# A nanobody against a Rickettsia HEAT repeat protein

The target, from a Rickettsia HEAT repeats family protein and possibly just one domain of it: MLVNEEEFKKQPDVINLPEWEKSFYYIINVAHYENYDDAMNCIIKNLNNPEELIQAAALQALGILAYRFSNIKKN

The starting nanobody: QVQLAETGGGLVQPGGARTLSCAASESISNFLAMGWYRQAPGKPRELVAEITKFGRTSYGDSLKGRFTISRDNAANTVNLQMNNLAPEDTALYYCNARRYTTAGRQEYWGQGTQVTVSS

Backbone model:
């Protein structure tokens, strides 16, 4: 289950960012900290977002997620 | 460490124009967004303009369409064209840049350049 987006947006390092950046940062945070399936589901939902900046967040998040889980194949 | 260098400040007459430039120590394509903020004495810092790597721009509410931000990839600068300057535009103008990496969110500020509109 994903971290609550509204609670994320209230964090001190997030609350004063522009609204587009709060959404961007949320998606990046999901890729950094959530389990693979929840993170991938969030990323896939946002790859087709009509907002270009949110699509960019999803693409970058995909790269982060791939990096985090690259070592699973070794085991 | 990323360095941002502002140029173009100085004294200008009311009604005049001025272009500020912000050069970065690495490619400006590395940042998700760059922009300009300003702070006059005794006032809070405020957004003047920002531009994303995809060319979307945003402007502070108080500018009345007099300012234009642009990217110059060839010069590796983000530029602020200021027109019809007035005494209320007198402030220290700061360049800002930010990006997201595998290390997290990174934000950088320049030292600022003073714009003074003489009355």
């Amino acid at each position: 289950m994903l971290v609550n987006e509204e609670e994320f947006k209230k964090q001190p390092d997030v609350i004063n960012l522009p609204e587009w950046e709060k959404s961007f940062y949320y998606i990046i945070n999901v890729a950094h900290y959530e389990n693979y399936d929840d993170a991938m589901n969030c990323i896939i939902k946002n790859l087709n977002n009509p907002e270009e900046l949110i699509q960019a967040a999803a693409l970058q998040a995909l790269g982060i997620l791939a990096y985090r889980f690259s070592n699973i194949k070794k085991n | 460490q990323v360095q941002l260098a502002e140029t173009g400040g100085g004294l200008v007459q009311p009604g005049g124009a001025r272009t500020l430039s912000c050069a970065a120590s690495e490619s400006i394509s590395n940042f998700l967004a760059m922009g300009w903020y300003r702070q006059a004495p005794g006032k809070p810092r405020e957004l003047v303009a920002e531009i994303t790597k995809f060319g979307r721009t945003s402007y502070g509410d108080s500018l009345k369409g007099r300012f234009t931000i642009s990217r110059d990839n060839a010069a590796n600068t983000v530029n602020l064209q200021m027109n019809n300057l007035a005494p209320e535009d007198t402030a220290l103008y700061y360049c800002n840049a930010r990006r997201y990496t595998t290390a997290g969110r990174q934000e950088y500020w320049g030292q600022g350049t003073q714009v003074t509109v003489s009355s």

The site was a largely helical surface where the target's Trp20, Phe24, Tyr25 and Ile28 lay near acidic Glu21. The nanobody's CDR1 and CDR2 loops gathered around Trp20, while CDR3 brought Arg98, Tyr100 and Arg105 to Glu21. Residues are numbered sequentially along each chain, without an antibody numbering scheme.

All structures and binding outcomes here were computed, and none was measured. Each design was made by mutating the incumbent, the best nanobody so far, and was compared with it.

## CDR3 and the neighbouring loops

The first design combined Phe54→Ser/Tyr100→Trp, and the modelled interaction got weaker. In CDR2, Phe54 had rested on the target's Glu52, Leu53 and Ala56. In CDR3, Tyr100 had hydrogen-bonded to the target's Glu21 and lain against Phe24, Tyr25 and Ile28, while its backbone bonded to Gln60. Tryptophan is bulkier and lacks the hydroxyl, but with no reliable placement for the mutant, neither change could be singled out.

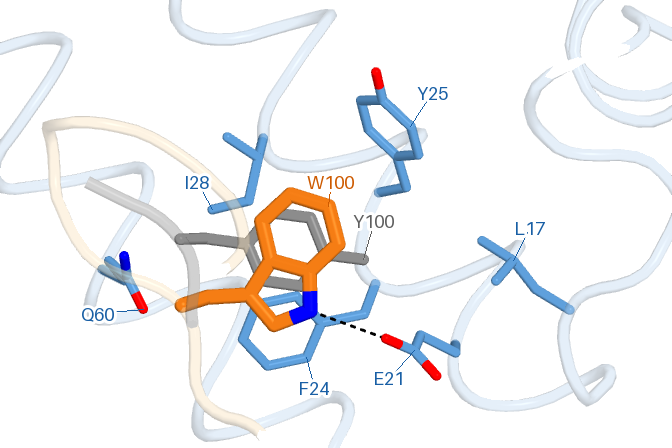
Tyr100→Trp near the target's Glu21, Phe24, Tyr25 and Ile28, with the old side chain gray, the new one orange and target residues blue. Only one of the repeated predictions is pictured each time, with dashes for its possible hydrogen bonds; some don't hold up in repeat predictions, and the text doesn't count them.

Arg56→Asn/Tyr100→Arg also weakened the predicted interaction. Arg56 in CDR2 had formed a salt bridge with the target's Glu51, which neutral asparagine cannot do. Arginine at 100 might have paired with Glu21, but gave up a ring suited to the hydrophobic surface nearby. The binding pose became uncertain, and either loss could have been responsible.

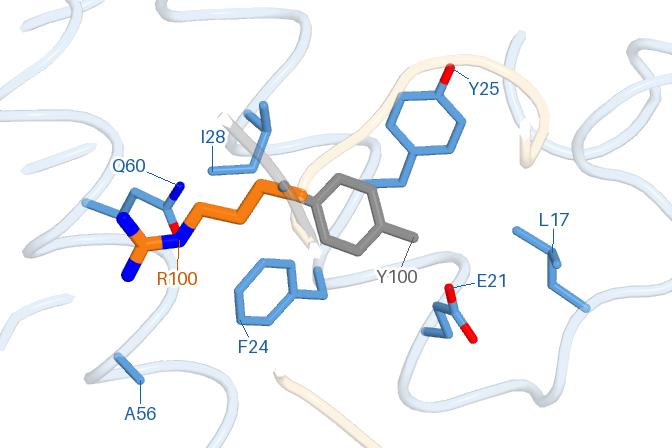
Tyr100→Arg, laid onto the incumbent's pose, near the target's Glu21, Phe24, Tyr25 and Ile28.

With Arg98→Asn/Thr102→Glu, modelled binding was again weaker. Arg98 had been salt-bridged to the target's Glu21, while Thr102 only grazed His32 and Ile64. Removing a positive charge and adding a negative one plausibly suited this acidic site poorly, though no dependable pose emerged to confirm it.

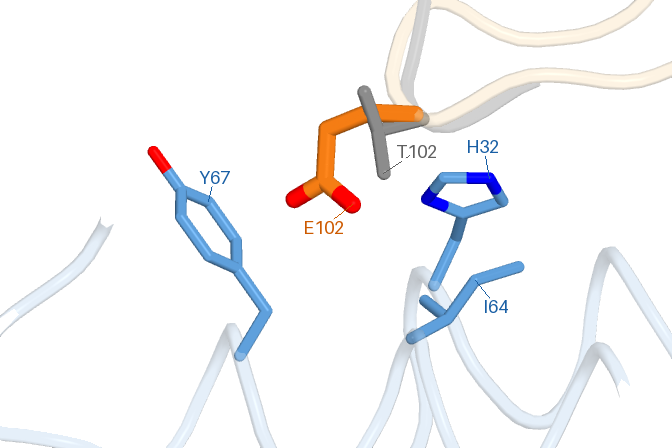
Thr102→Glu beside the target's His32, Ile64 and Tyr67.

Thr101→Ser/Arg105→Tyr gave a weaker modelled interaction. Thr101 had only brushed the target's His32 and Gln60, whereas Arg105 had stretched across Leu17 and Tyr25 and paired with Glu21. The mutant could not be placed with confidence. The lost charge was the likelier cause, although the pair did not isolate it.

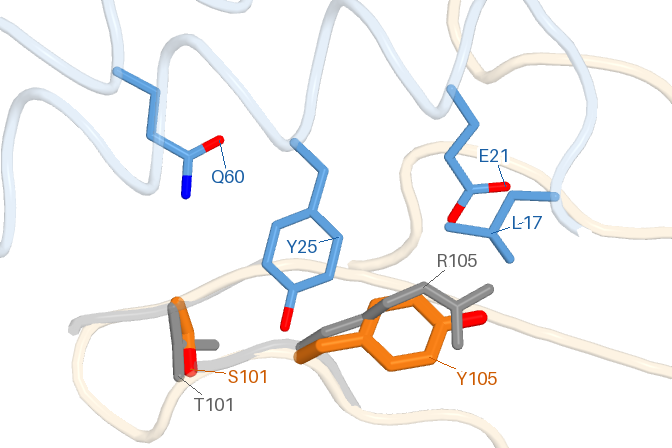
Thr101→Ser/Arg105→Tyr, laid onto the incumbent's pose, with the target's Leu17, Glu21, Tyr25 and Gln60.

Asn30→Ser/Thr102→Ser left the predicted interaction about the same. Position 30 in CDR1 had no lasting contact with the target either way. Ser102 still skimmed the target's His32 but no longer reached Ile64, and the nanobody's Arg105 came off Tyr25. These contacts apparently mattered little here, and the starting sequence remained the incumbent.

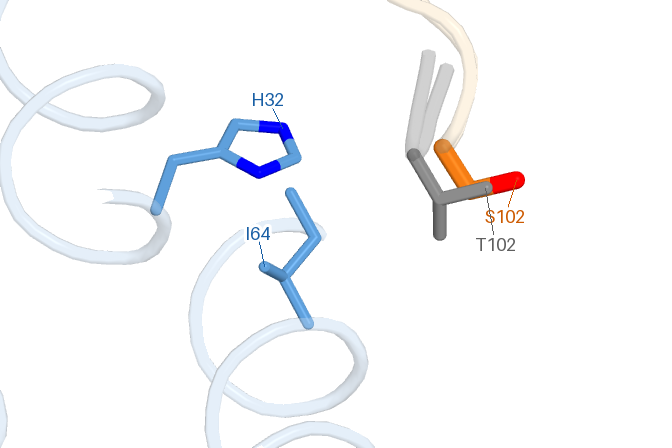
Thr102→Ser next to the target's His32 and Ile64.

## CDR2 and the target's Pro18 loop

Glu50→Asp made the modelled interaction much stronger. Glu50 had hydrogen-bonded to the target's Trp20, whereas aspartate, one carbon shorter, sat against Pro18 instead. The nanobody's framework residue Tyr37 gained a hydrogen bond to the backbone of the target's Asn16, and Phe54 let go of Glu52 and Ala56. The shorter side chain may have let the framework settle closer to the target's loop, a shift worth more than the bond it cost. This design became the incumbent.

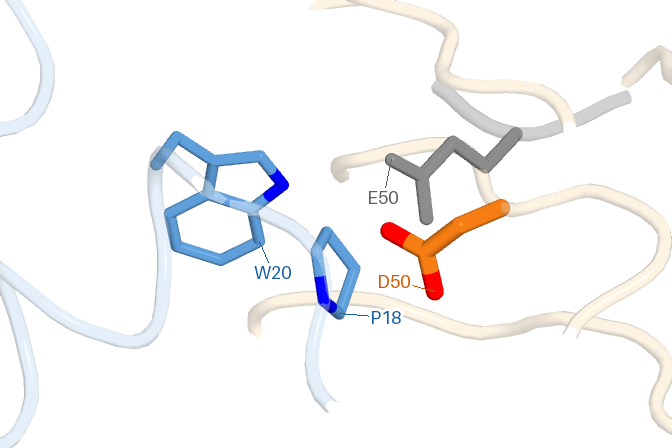
Glu50→Asp with the target's Pro18 and Trp20.

## Around the target's Glu21 and Trp20

On that background, Arg105→Leu produced a much weaker modelled interaction. Leucine could in principle cover some of the target's Leu17 and Tyr25, as arginine had, but could not form its salt bridge to Glu21. No convincing pose remained.

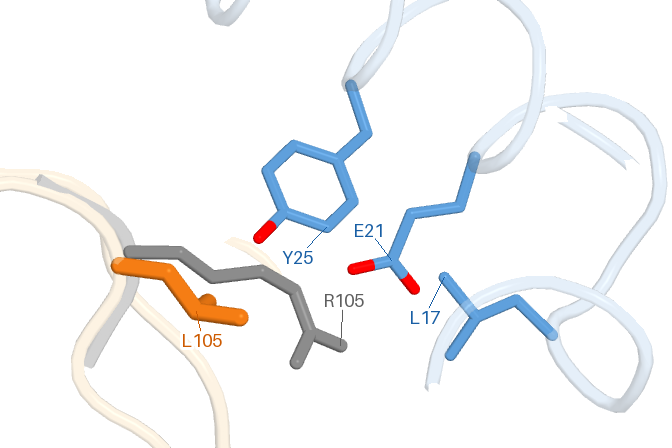
Arg105→Leu, laid onto the incumbent's pose, near the target's Leu17, Glu21 and Tyr25.

Predicted binding was also far weaker with Arg105→Met, which had no settled pose. Methionine is long and flexible, a fair mimic of arginine's stalk without the charged tip. Its result suggested that reaching the target's Leu17 and Tyr25 was not enough without a charge for Glu21.

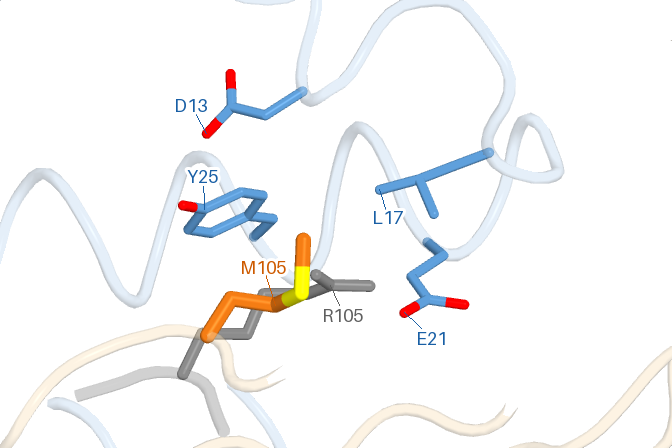
Arg105→Met among the target's Asp13, Leu17, Glu21 and Tyr25.

In CDR2, Thr52→Trp sharply weakened the modelled interaction. The small threonine had fitted against the target's Trp20 and Leu53. A large indole probably had no room there, though the mutant's placement was too uncertain to establish a clash.

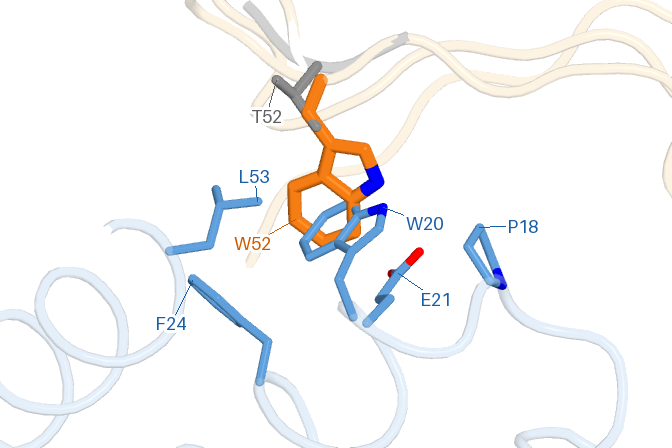
Thr52→Trp, laid onto the incumbent's pose, near the target's Pro18, Trp20, Phe24 and Leu53.

The predicted interaction became much weaker with Arg105→Pro, and the nanobody lacked a reliable pose. Proline offered neither the charge for the target's Glu21 nor the length to span Leu17 and Tyr25. Its ring may also have constrained the CDR3 backbone.

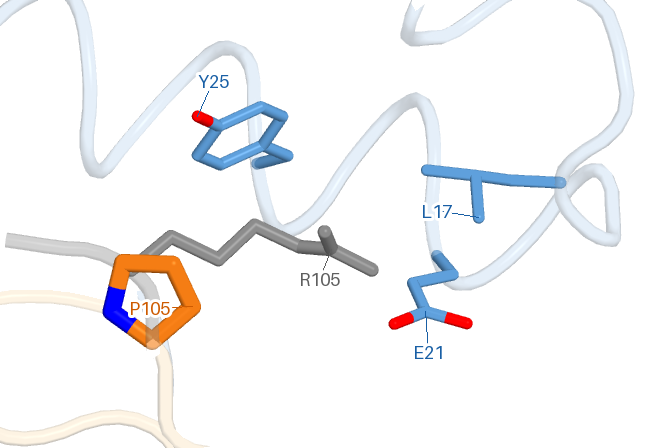
Arg105→Pro beside the target's Leu17, Glu21 and Tyr25.

Tyr100→Leu left modelled binding far weaker, with no trustworthy placement. Leucine kept some hydrophobic character, but lost both the hydroxyl suited to the target's Glu21 and the flat ring that had met Phe24, Tyr25 and Ile28. Together with the earlier tryptophan and arginine designs, this suggested that the site favored tyrosine's particular mix of shape and polarity.

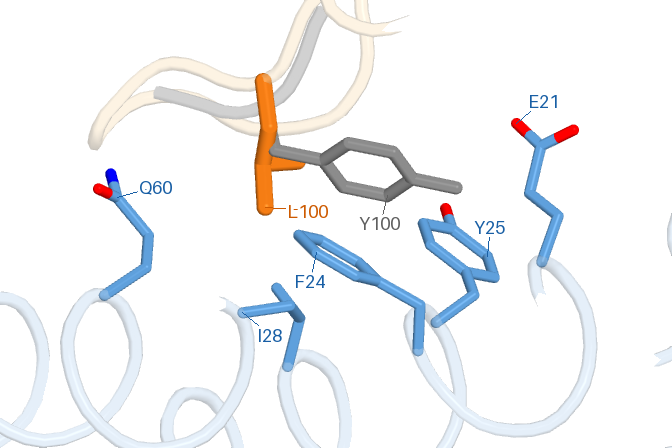
Tyr100→Leu with the target's Glu21, Phe24, Tyr25, Ile28 and Gln60.

Gly104→Leu made the modelled interaction much weaker. Glycine, in CDR3, had scarcely met the target's His32, while leucine packed against both His32 and Tyr25. The added contacts did not explain the loss. Perhaps the bulky side chain strained the loop beside the nanobody's Arg105.

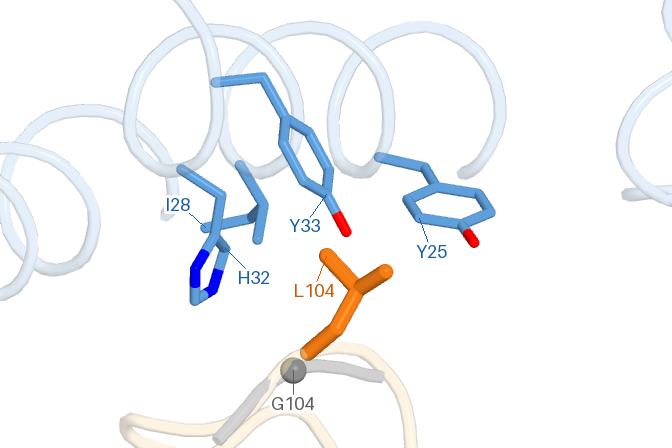
Gly104→Leu near the target's Tyr25, Ile28, His32 and Tyr33.

Arg105→Asn greatly weakened predicted binding and left the pose unresolved. Asparagine is polar, but too short to replace arginine along the target's Leu17 and Tyr25, and uncharged. Every replacement tried here had removed the positive charge facing Glu21, making that the simplest shared explanation.

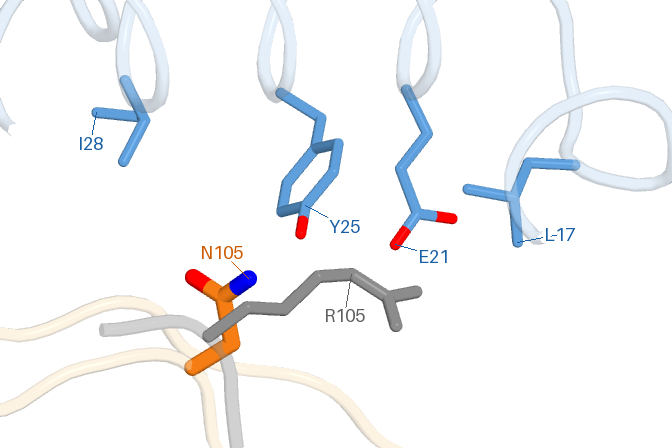
Arg105→Asn with the target's Leu17, Glu21, Tyr25 and Ile28.

## The tips of the CDR loops

With Phe54→Asn/Ala103→Met, the modelled interaction got stronger. Phe54 had by then been resting only on the target's Leu53, and asparagine made no steady contact. Met103, like alanine, just brushed the target's His32. No new contact accounted for the gain, though a polar residue may have suited a largely exposed CDR2 position. Both mutations passed into the new incumbent.

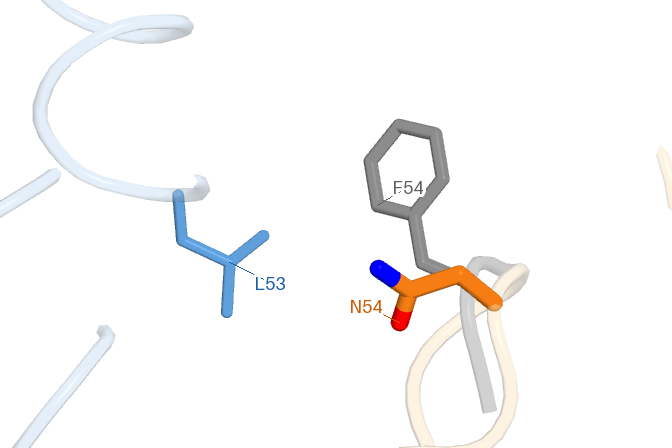
Phe54→Asn near the target's Leu53.

Thr102→Leu strengthened the predicted interaction. Threonine had only grazed the target's His32 and Ile64, whereas leucine packed properly against Ile64. A longer, nonpolar side chain seemed a better partner for that hydrophobic residue, and the mutation was carried forward.

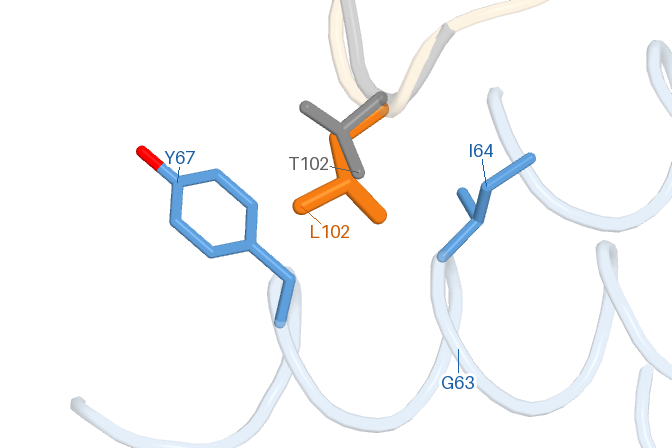
Thr102→Leu beside the target's Gly63, Ile64 and Tyr67.

The reversal Met103→Ala left modelled binding essentially unchanged. Either residue made only glancing contact with the target's His32. This pointed to Phe54→Asn as the likelier source of the earlier paired gain, although Leu102 had been added in between. The incumbent kept Met103.

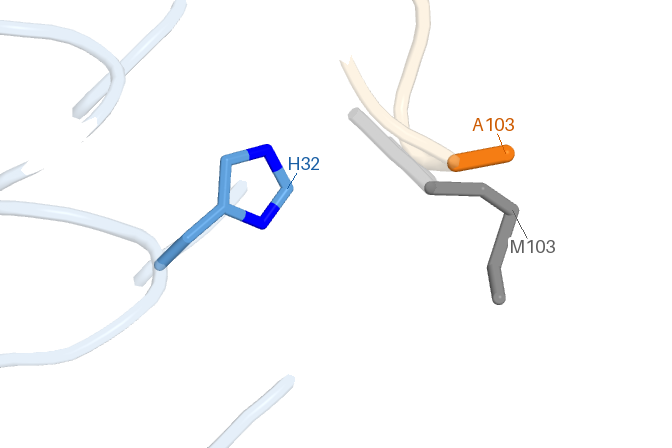
Met103→Ala next to the target's His32.

Leu32→Met/Gly104→Ser made no appreciable difference to the modelled interaction. In CDR1, methionine covered the target's Trp20 and Phe24 as leucine had, and Ser104 only skimmed His32. The nanobody's Leu102 and Met103 picked up contacts with the target's Gly63 and Tyr67, respectively, without a net benefit. Serine's acceptability suggested that leucine's bulk had been the trouble at 104. The incumbent stayed.

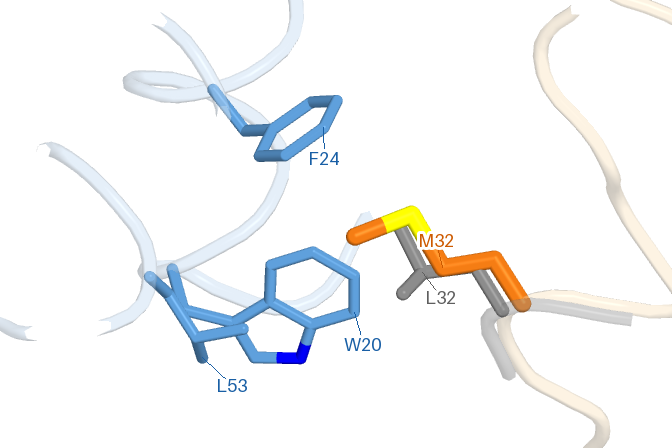
Leu32→Met with the target's Trp20, Phe24 and Leu53.

## The whole interface

The best design carried Glu50→Asp/Phe54→Asn/Thr102→Leu/Ala103→Met. Its modelled interaction was much stronger than the starting nanobody's, and its interface was predicted with confidence.

Its sequence: QVQLAETGGGLVQPGGARTLSCAASESISNFLAMGWYRQAPGKPRELVADITKNGRTSYGDSLKGRFTISRDNAANTVNLQMNNLAPEDTALYYCNARRYTLMGRQEYWGQGTQVTVSS

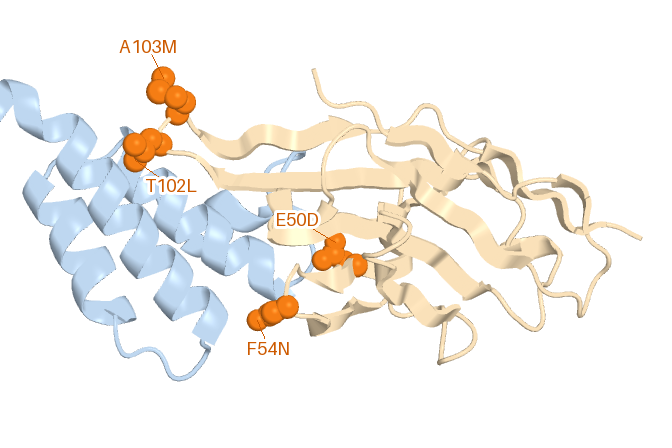
The final complex, with the target pale blue, the nanobody pale orange and the side chains that differ from the start as orange spheres.

The predictions favored a binder that surrounded the target's Glu21 with Arg98, Tyr100 and Arg105. Position 105 appeared to need a long, positively charged side chain, and position 100 an aromatic ring with a hydroxyl. Arg98 and Arg56, the latter paired with the target's Glu51, looked worth keeping, although neither was mutated alone.

Around the target's Trp20, the models favored modest side chains: leucine or methionine at the binder's position 32, with Ala33 and Thr52 nearby. The short Asp50 was preferred to glutamate, in a pose where the framework's Tyr37 and Arg45 bonded to the target's Asn16 and Leu47 met Pro18. At the edges, the predictions favored leucine at 102 against the target's Ile64 and probably asparagine at 54, while 103 accepted alanine or methionine.

The changes to avoid, by these predictions, were removing the charge at 105, replacing Tyr100 and adding bulk at 52 or 104, even where that bulk made new contacts.